Editing a minibinder against RimM

The binder covered a largely hydrophobic patch on ribosome maturation factor RimM from Fundidesulfovibrio, where strands, loops and a stretch of helix brought leucine, proline, valine and methionine together beside some acidic residues.

The target sequence was: MAAKDMVVIGEVVKPHGIRGEFSVENHADSPSLYAPGGKLWLRPAKGADRVVEILTSRPHQGRMLLTIKGVADRDAAEALRGCQVLVRAEDLPELDDDEIYLHEIVGFDVVLPGGEPVGVLEGFMDLPGQDVWVIRGEGGREILLPATEETVPEIDATARRIVIDPPQGLLELSQPGE

The starting minibinder, 68 residues long, was: GEEEIEEFFKEMMYKFSEFYEKDYLLFLAGLLEARRMKREALKNPEKFEEIREKMEREFEEYKEIAKQ

A model of the two together, with the target as the first chain:
């Protein structure tokens, strides 16, 4: 099944309280995706995705606290720990001009601000507190870029091009070879 | 199998994340090495235990460098 139909927007971290509420690390920065009455898909580490209906949601200490239909106690919420949280791509809100969904930019050409080619965006590393982009460069070299507004000043979806401004030293790191 | 290899290297890369604020180039160098060793382990699963021990030793070396 094509991954572009479903988009991971978060991960279930832990139960909250004894009434089935659980916390979600929200990657999407769009609280409207968690609106009561909406649907989410939960993807366990093993097994099939399951669709769920959101009953309540609220922000809490940088995460979202949710309850869903059919999950009403701590044991049931605990069973959800580690599930990825997904929505259909068609249900994502329209983005502002300076926003983009990461799954859409894999495969874009990566260049320096003056236009010099660097490589192709291959993927991302999901690390605590770090957004690291994986760029495949010349000769199959691997370039790891911590992505910020400063290191990625421009993404041109029409041209399918990403401009990066890497910090000093990054491009010069030794490559172990492919 | 492959799940065990994937899980080990995911944990190692998480550990390298702790170096980001101390020495960002060291953090990136560690990630590059961990990714290289992961590829080697996936190509040669029979060597995974040897590769795992080497990665753990190297991580301790990175920790010592980060203290300086």
């Amino acid at each position: 099944m094509a991954a572009k139909d479903m988009v991971v927007i978060g991960e279930v971290v832990k139960p909250h309280g004894i009434r089935g509420e659980f916390s979600v690390e929200n990657h999407a920065d769009s609280p409207s995706l968690y609106a009561p009455g909406g649907k989410l898909w939960l993807r366990p580490a093993k097994g099939a995705d399951r669709v769920v209906e959101i009953l309540t949601s609220r922000p809490h200490q940088g995460r979202m606290l949710l309850t869903i239909k059919g999950v009403a106690d701590r044991d049931a919420a605990e069973a959800l720990r580690g599930c990825q949280v997904l929505v259909r791509a068609e249900d994502l809100p329209e983005l502002d001009d300076d926003e983009i969904y990461l799954h859409e930019i894999v495969g874009f050409d990566v260049v320096l601000p003056g236009g010099e080619p660097v490589g192709v965006l291959e993927g991302f590393m999901d690390l605590p507190g770090q957004d690291v982009w994986v760029i495949r460069g010349e000769g199959g070299r691997e370039i790891l870029l911590p992505a910020t507004e400063e290191t990625v000043p421009e993404i041109d979806a029409t041209a399918r091009r990403i401009v990066i401004d890497p910090p000093q030293g990054l491009l010069e790191l030794s490559q172990p070879g492919e | 199998g492959e799940e065990e290899i994937e899980e080990f290297f995911k944990e190692m890369m998480y550990k390298f994340s702790e170096f980001y604020e101390k020495d960002y180039l060291l953090f990136l160098a560690g990630l590059l090495e961990a990714r290289r060793m992961k590829r080697e382990a996936l190509k040669n699963p029979e060597k995974f235990e040897e590769i795992r021990e080497k990665m753990e030793r190297e991580f301790e070396e990175y920790k010592e460098i980060a203290k300086q």

All structures and binding effects here were model predictions, and experiments might show otherwise.

The binder's first helix lay along the target loop from M125 to Q130, while its second crossed target E142, L144 and P146 and reached L170 and L173. Each trial edited the template, meaning the best design so far, and was compared with it. Edits were carried forward only when they produced a new template.

Trial 1 made the edit L31F in the second helix, where the leucine rested against target M125, L127 and L144. It was predicted to weaken binding. The phenylalanine kept M125 and L127 but lost L144, and the binder shifted, gaining hydrogen bonds elsewhere while giving up packing against target V132, P146 and P167. The ring was probably too bulky for the space, and the new hydrogen bonds apparently did not compensate.

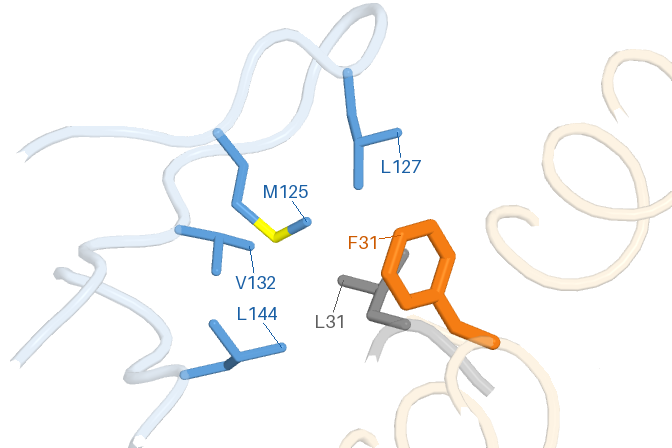
L31F is shown with the old side chain in gray, the new one in orange, and target M125, L127, V132 and L144 in blue. These views use one predicted model apiece and draw its polar contacts as dashes; the description keeps to bonds found in a majority of the models.

Trial 2 tried A29E, replacing an alanine that only grazed target L173. Predicted binding stayed about the same. The glutamate also just brushed L173, which suggested that its charge could stay in water at the rim of the interface.

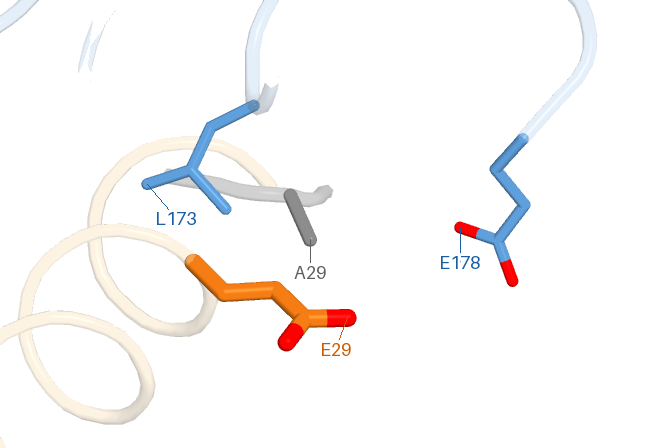
A29E is shown with target L173 and E178.

Trial 3 combined M13E, L25E and L32Q. Binder M13 had touched target M125, L25 had covered G169 and L173, and L32 had met E142, L144 and L173. The variant was expected to be a weaker binder. E13 still reached M125, but E25 made no lasting contact, and Q32 lost E142 while adding a hydrogen bond to the backbone of L173. Putting polar groups over a hydrophobic surface was a plausible cost, although no single edit could be blamed.

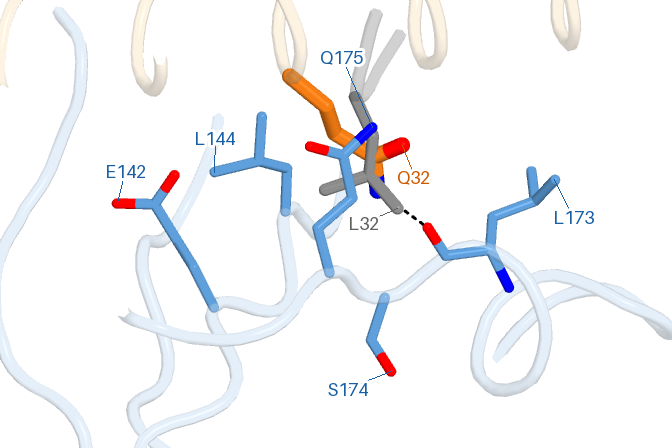
L32Q is shown with target E142, L144, L173, S174 and Q175.

Trial 4 brought together L25F, L31F and R36Y. Binder L25 had lain against target G169 and L173, and L31 against M125, L127 and L144, while R36 had no regular partner. These edits were predicted to impair binding severely. The binder could no longer be placed reliably, so its contacts could not be read. L31F alone had done less harm, which implied that one or both of the other edits added to the damage.

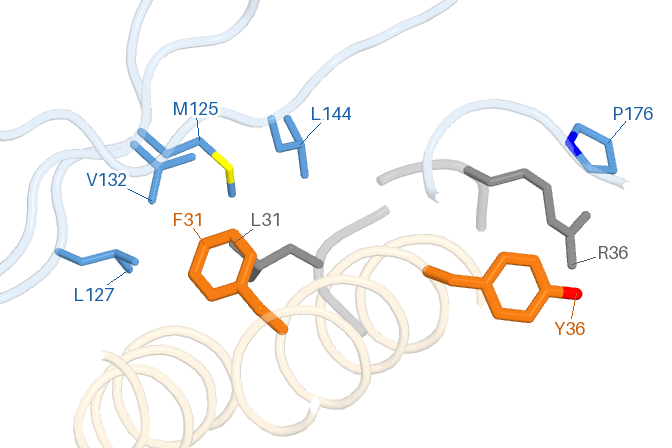
L31F and R36Y are shown with target M125, L127, V132, L144 and P176.

Trial 5 made R36K, at the same arginine that had no stable contact with the target. The variant was expected to bind about as well as the template. The lysine formed a salt bridge with target E178, but exposed salt bridges often bring little, because both charges are already well served by water, and that may have applied here.

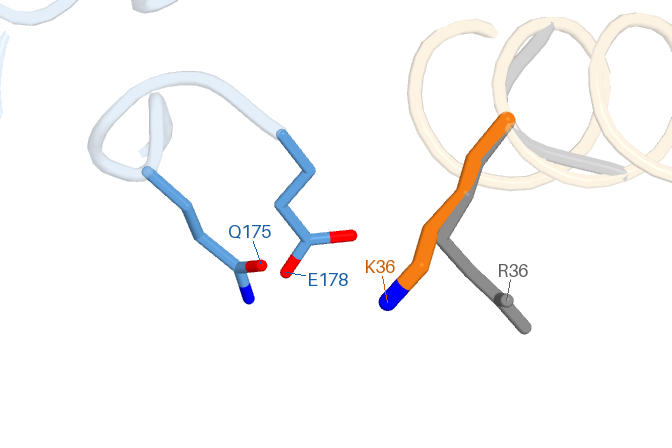
R36K is shown with target Q175 and E178, with the old binder laid onto the new pose.

Trial 6 tested L32V, shortening the leucine that sat against target E142, L144 and L173. The edit was predicted to impair binding. Valine held on to L144 and picked up Q175, but lost E142 and L173. Being hydrophobic seemed insufficient here without the reach of leucine, which spanned the target's strand and helix.

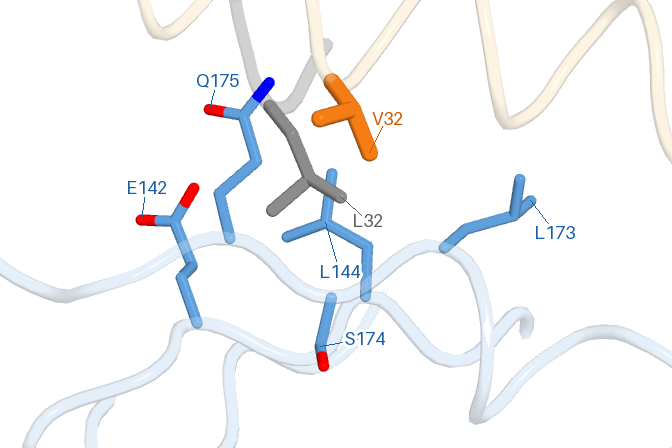
L32V is shown with target E142, L144, L173, S174 and Q175.

Trial 7 introduced R35V. The arginine had lain across target M125, E142 and L144 and formed a salt bridge with E142. This variant was expected to be a much weaker binder. Valine made only a glancing contact with E142. Arginine offers both a long carbon stem for packing and a charged tip, and the edit probably suffered from removing both at once.

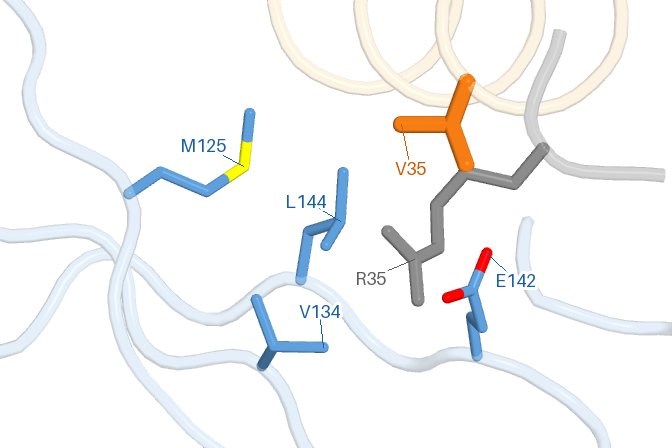
R35V is shown with target M125, V134, E142 and L144.

Trial 8 tried R35L, again replacing the arginine that paired with target E142 and touched M125 and L144. It was predicted to weaken binding, though less than valine had. Leucine retained packing against L144, which may explain the smaller loss, but it missed M125 and could not supply the salt bridge.

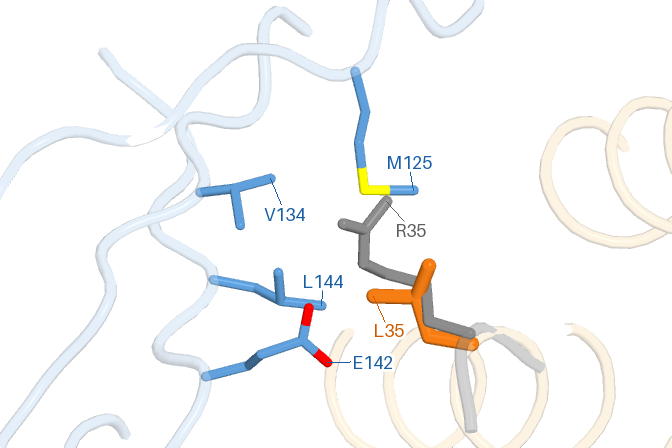
R35L is shown with target M125, V134, E142 and L144.

Trial 9 made Y24I in the second helix, where the tyrosine leaned on target P146 and P167. The edit was predicted to strengthen binding, and this design became the template. Isoleucine kept only P146, so the contacts did not explain the gain. A compact aliphatic side chain may simply have fitted beside that proline more easily than a large ring with a hydroxyl group.

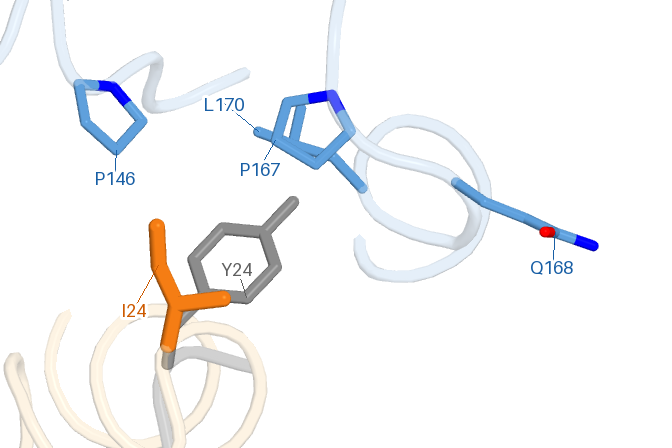
Y24I is shown with target P146, P167, Q168 and L170.

Trial 10 tested Y14L in the first helix, at a tyrosine lying over target L127 and P128. Predicted binding was essentially unchanged, and the tyrosine stayed. Leucine touched only P128, and binder F27 also lost its contact with L127. That packing against L127 therefore seemed dispensable in this template.

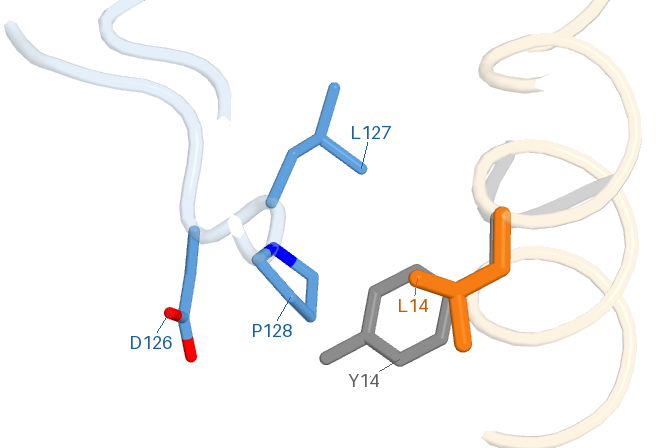
Y14L is shown with target D126, L127 and P128.

Trial 11 introduced L28K at a leucine surrounded by target L144, P146, L170 and L173. The result was expected to be a far weaker binder. No dependable bound arrangement emerged, leaving no new contacts to inspect. The likely cause was the cost of stripping water from a charged amine and burying it among nonpolar side chains.

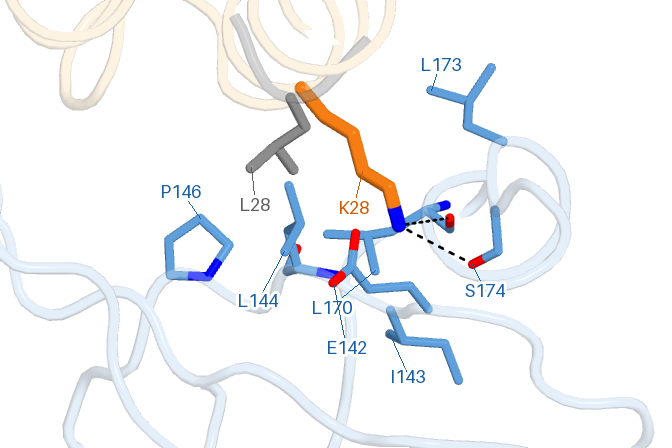
L28K is shown with target residues including L144, P146, L170 and L173.

Trial 12 made L25N, where the template's leucine now rested on target G169 and L170. The edit was predicted to impair binding. Asparagine only skimmed Q168 and L173. Being shorter and polar, it probably could not cover this surface as leucine had, an interpretation consistent with the loss of contact by glutamate here in trial 3.

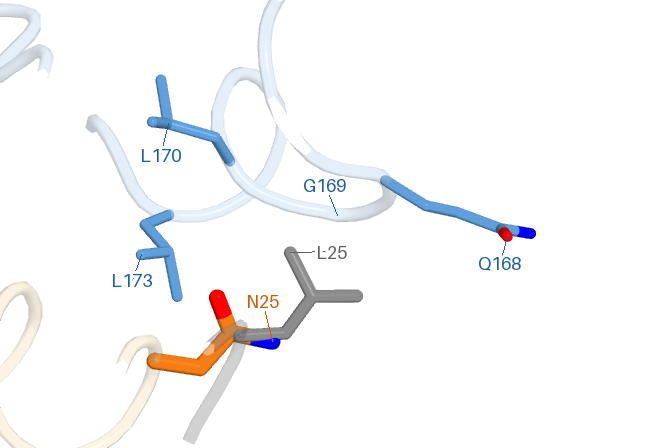
L25N is shown with target Q168, G169, L170 and L173.

Trial 13 tried L28I, at the leucine enclosed by target L144, P146, L170 and L173. It was predicted to improve binding and joined Y24I in the template. Isoleucine kept the same partners. Elsewhere, binder A29 settled against target L173 and binder R36 against E178, while binder Y20 lost P146. Moving the side chain's branch point preserved its hydrophobic character and may have let the helix seat more snugly.

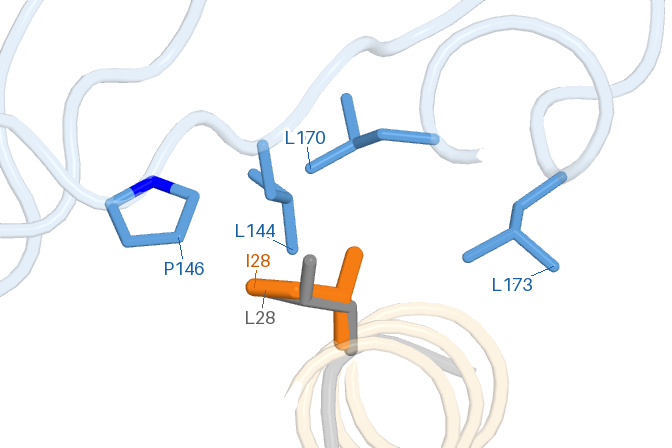
L28I is shown with target L144, P146, L170 and L173.

Trial 14 tested M13S, at a methionine that by now only brushed target M125 and L127. The edit was predicted to leave binding much as it was. Serine made the same faint contacts, suggesting that the longer side chain had contributed little to this template.

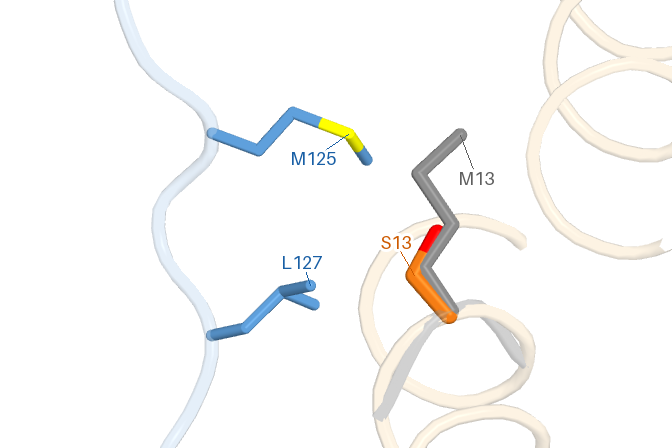
M13S is shown with target M125 and L127, with the old binder laid onto the new pose.

Trial 15 combined M12I, S17L and K38E. Binder M12 and K38 had no persistent contact with the target, while S17 lightly touched target L127, P128 and Q130. The variant was expected to be a stronger binder, and all three edits entered the template. L17 now packed against those same loop residues, while I12 and E38 stayed out of the interface. Binder Y20 gained a hydrogen bond to target Q130, and binder L31 lost L127. Fuller coverage of the loop was one plausible explanation, but the edits were never tested separately, so the gain belonged to the set.

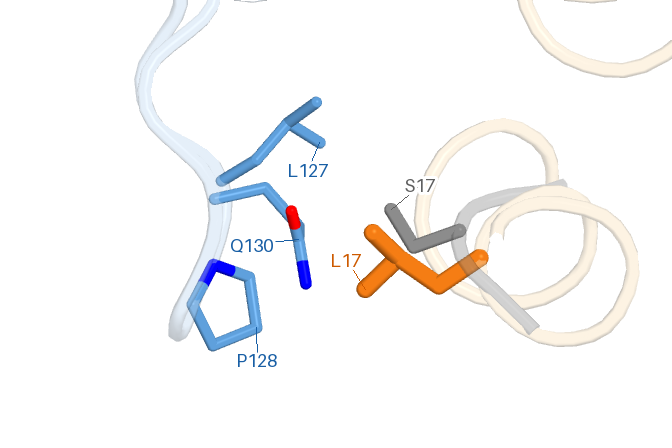
S17L is shown with target L127, P128 and Q130.

Trial 16 made M37L, at a second-helix methionine that did not engage the target. Predicted binding remained about level. Leucine found no partner either, as might be anticipated for a conservative exchange outside the interface.

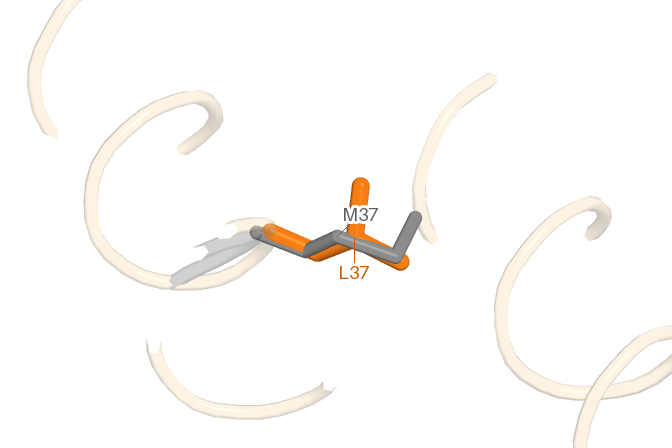
M37L is shown with no target residue close enough to be drawn.

Trial 17 introduced L32R, at the leucine spanning target E142, L144 and L173. It was predicted to weaken binding greatly. Arginine kept only L144 and formed no salt bridge with the nearby E142. Binder A29 also lost target L173, although binder L31 gained V132. As with valine, the link to L173 was broken, and a charge beside hydrophobic residues probably added to the penalty.

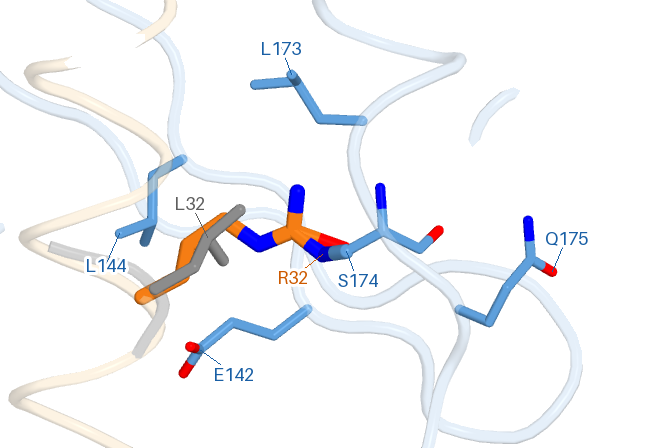
L32R is shown with target E142, L144, L173, S174 and Q175.

The best design overall came from trial 15 and carried M12I, S17L, Y24I, L28I and K38E. It was expected to be a much stronger binder than the starting design, and its interface was predicted with confidence.

Its sequence was: GEEEIEEFFKEIMYKFLEFYEKDILLFIAGLLEARRMEREALKNPEKFEEIREKMEREFEEYKEIAKQ

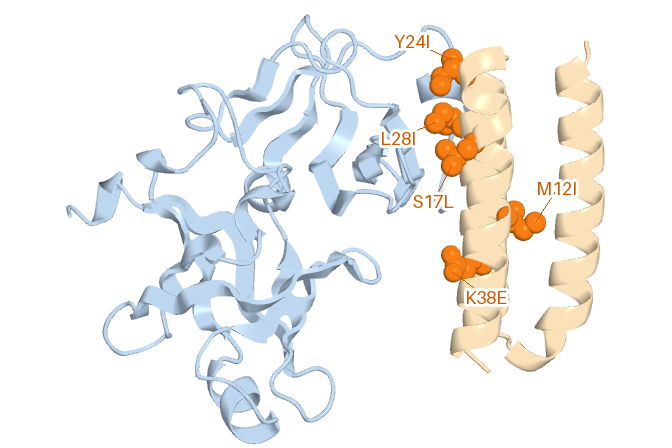
The whole final complex is shown with the target in pale blue, the binder in pale orange, and the side chains that differ from the start as orange spheres.

Against this target, the predictions favored an aliphatic face on the binder's second helix. Isoleucine was preferred to leucine at position 28, among target L144, P146 and L173, and to tyrosine at 24, beside P146. Leucine remained the best residue tried at 25, 31 and 32. At 35 they favored arginine, which combined packing with a salt bridge to target E142, a partner it shared with binder R39. On the first helix, Y14, L17 and Y20 covered the target loop around L127, P128 and Q130, although the support for L17 came only from a combined edit.

Single edits at binder positions 13, 14, 29, 36 and 37 made little predicted difference. The predictions argued against a positive charge at 28 or 32, a short polar residue at 25, an aromatic ring at 31, a shorter side chain at 32, and an aliphatic replacement for R35. Throughout, they favored well-fitted hydrophobic packing over new hydrogen bonds that came at its expense.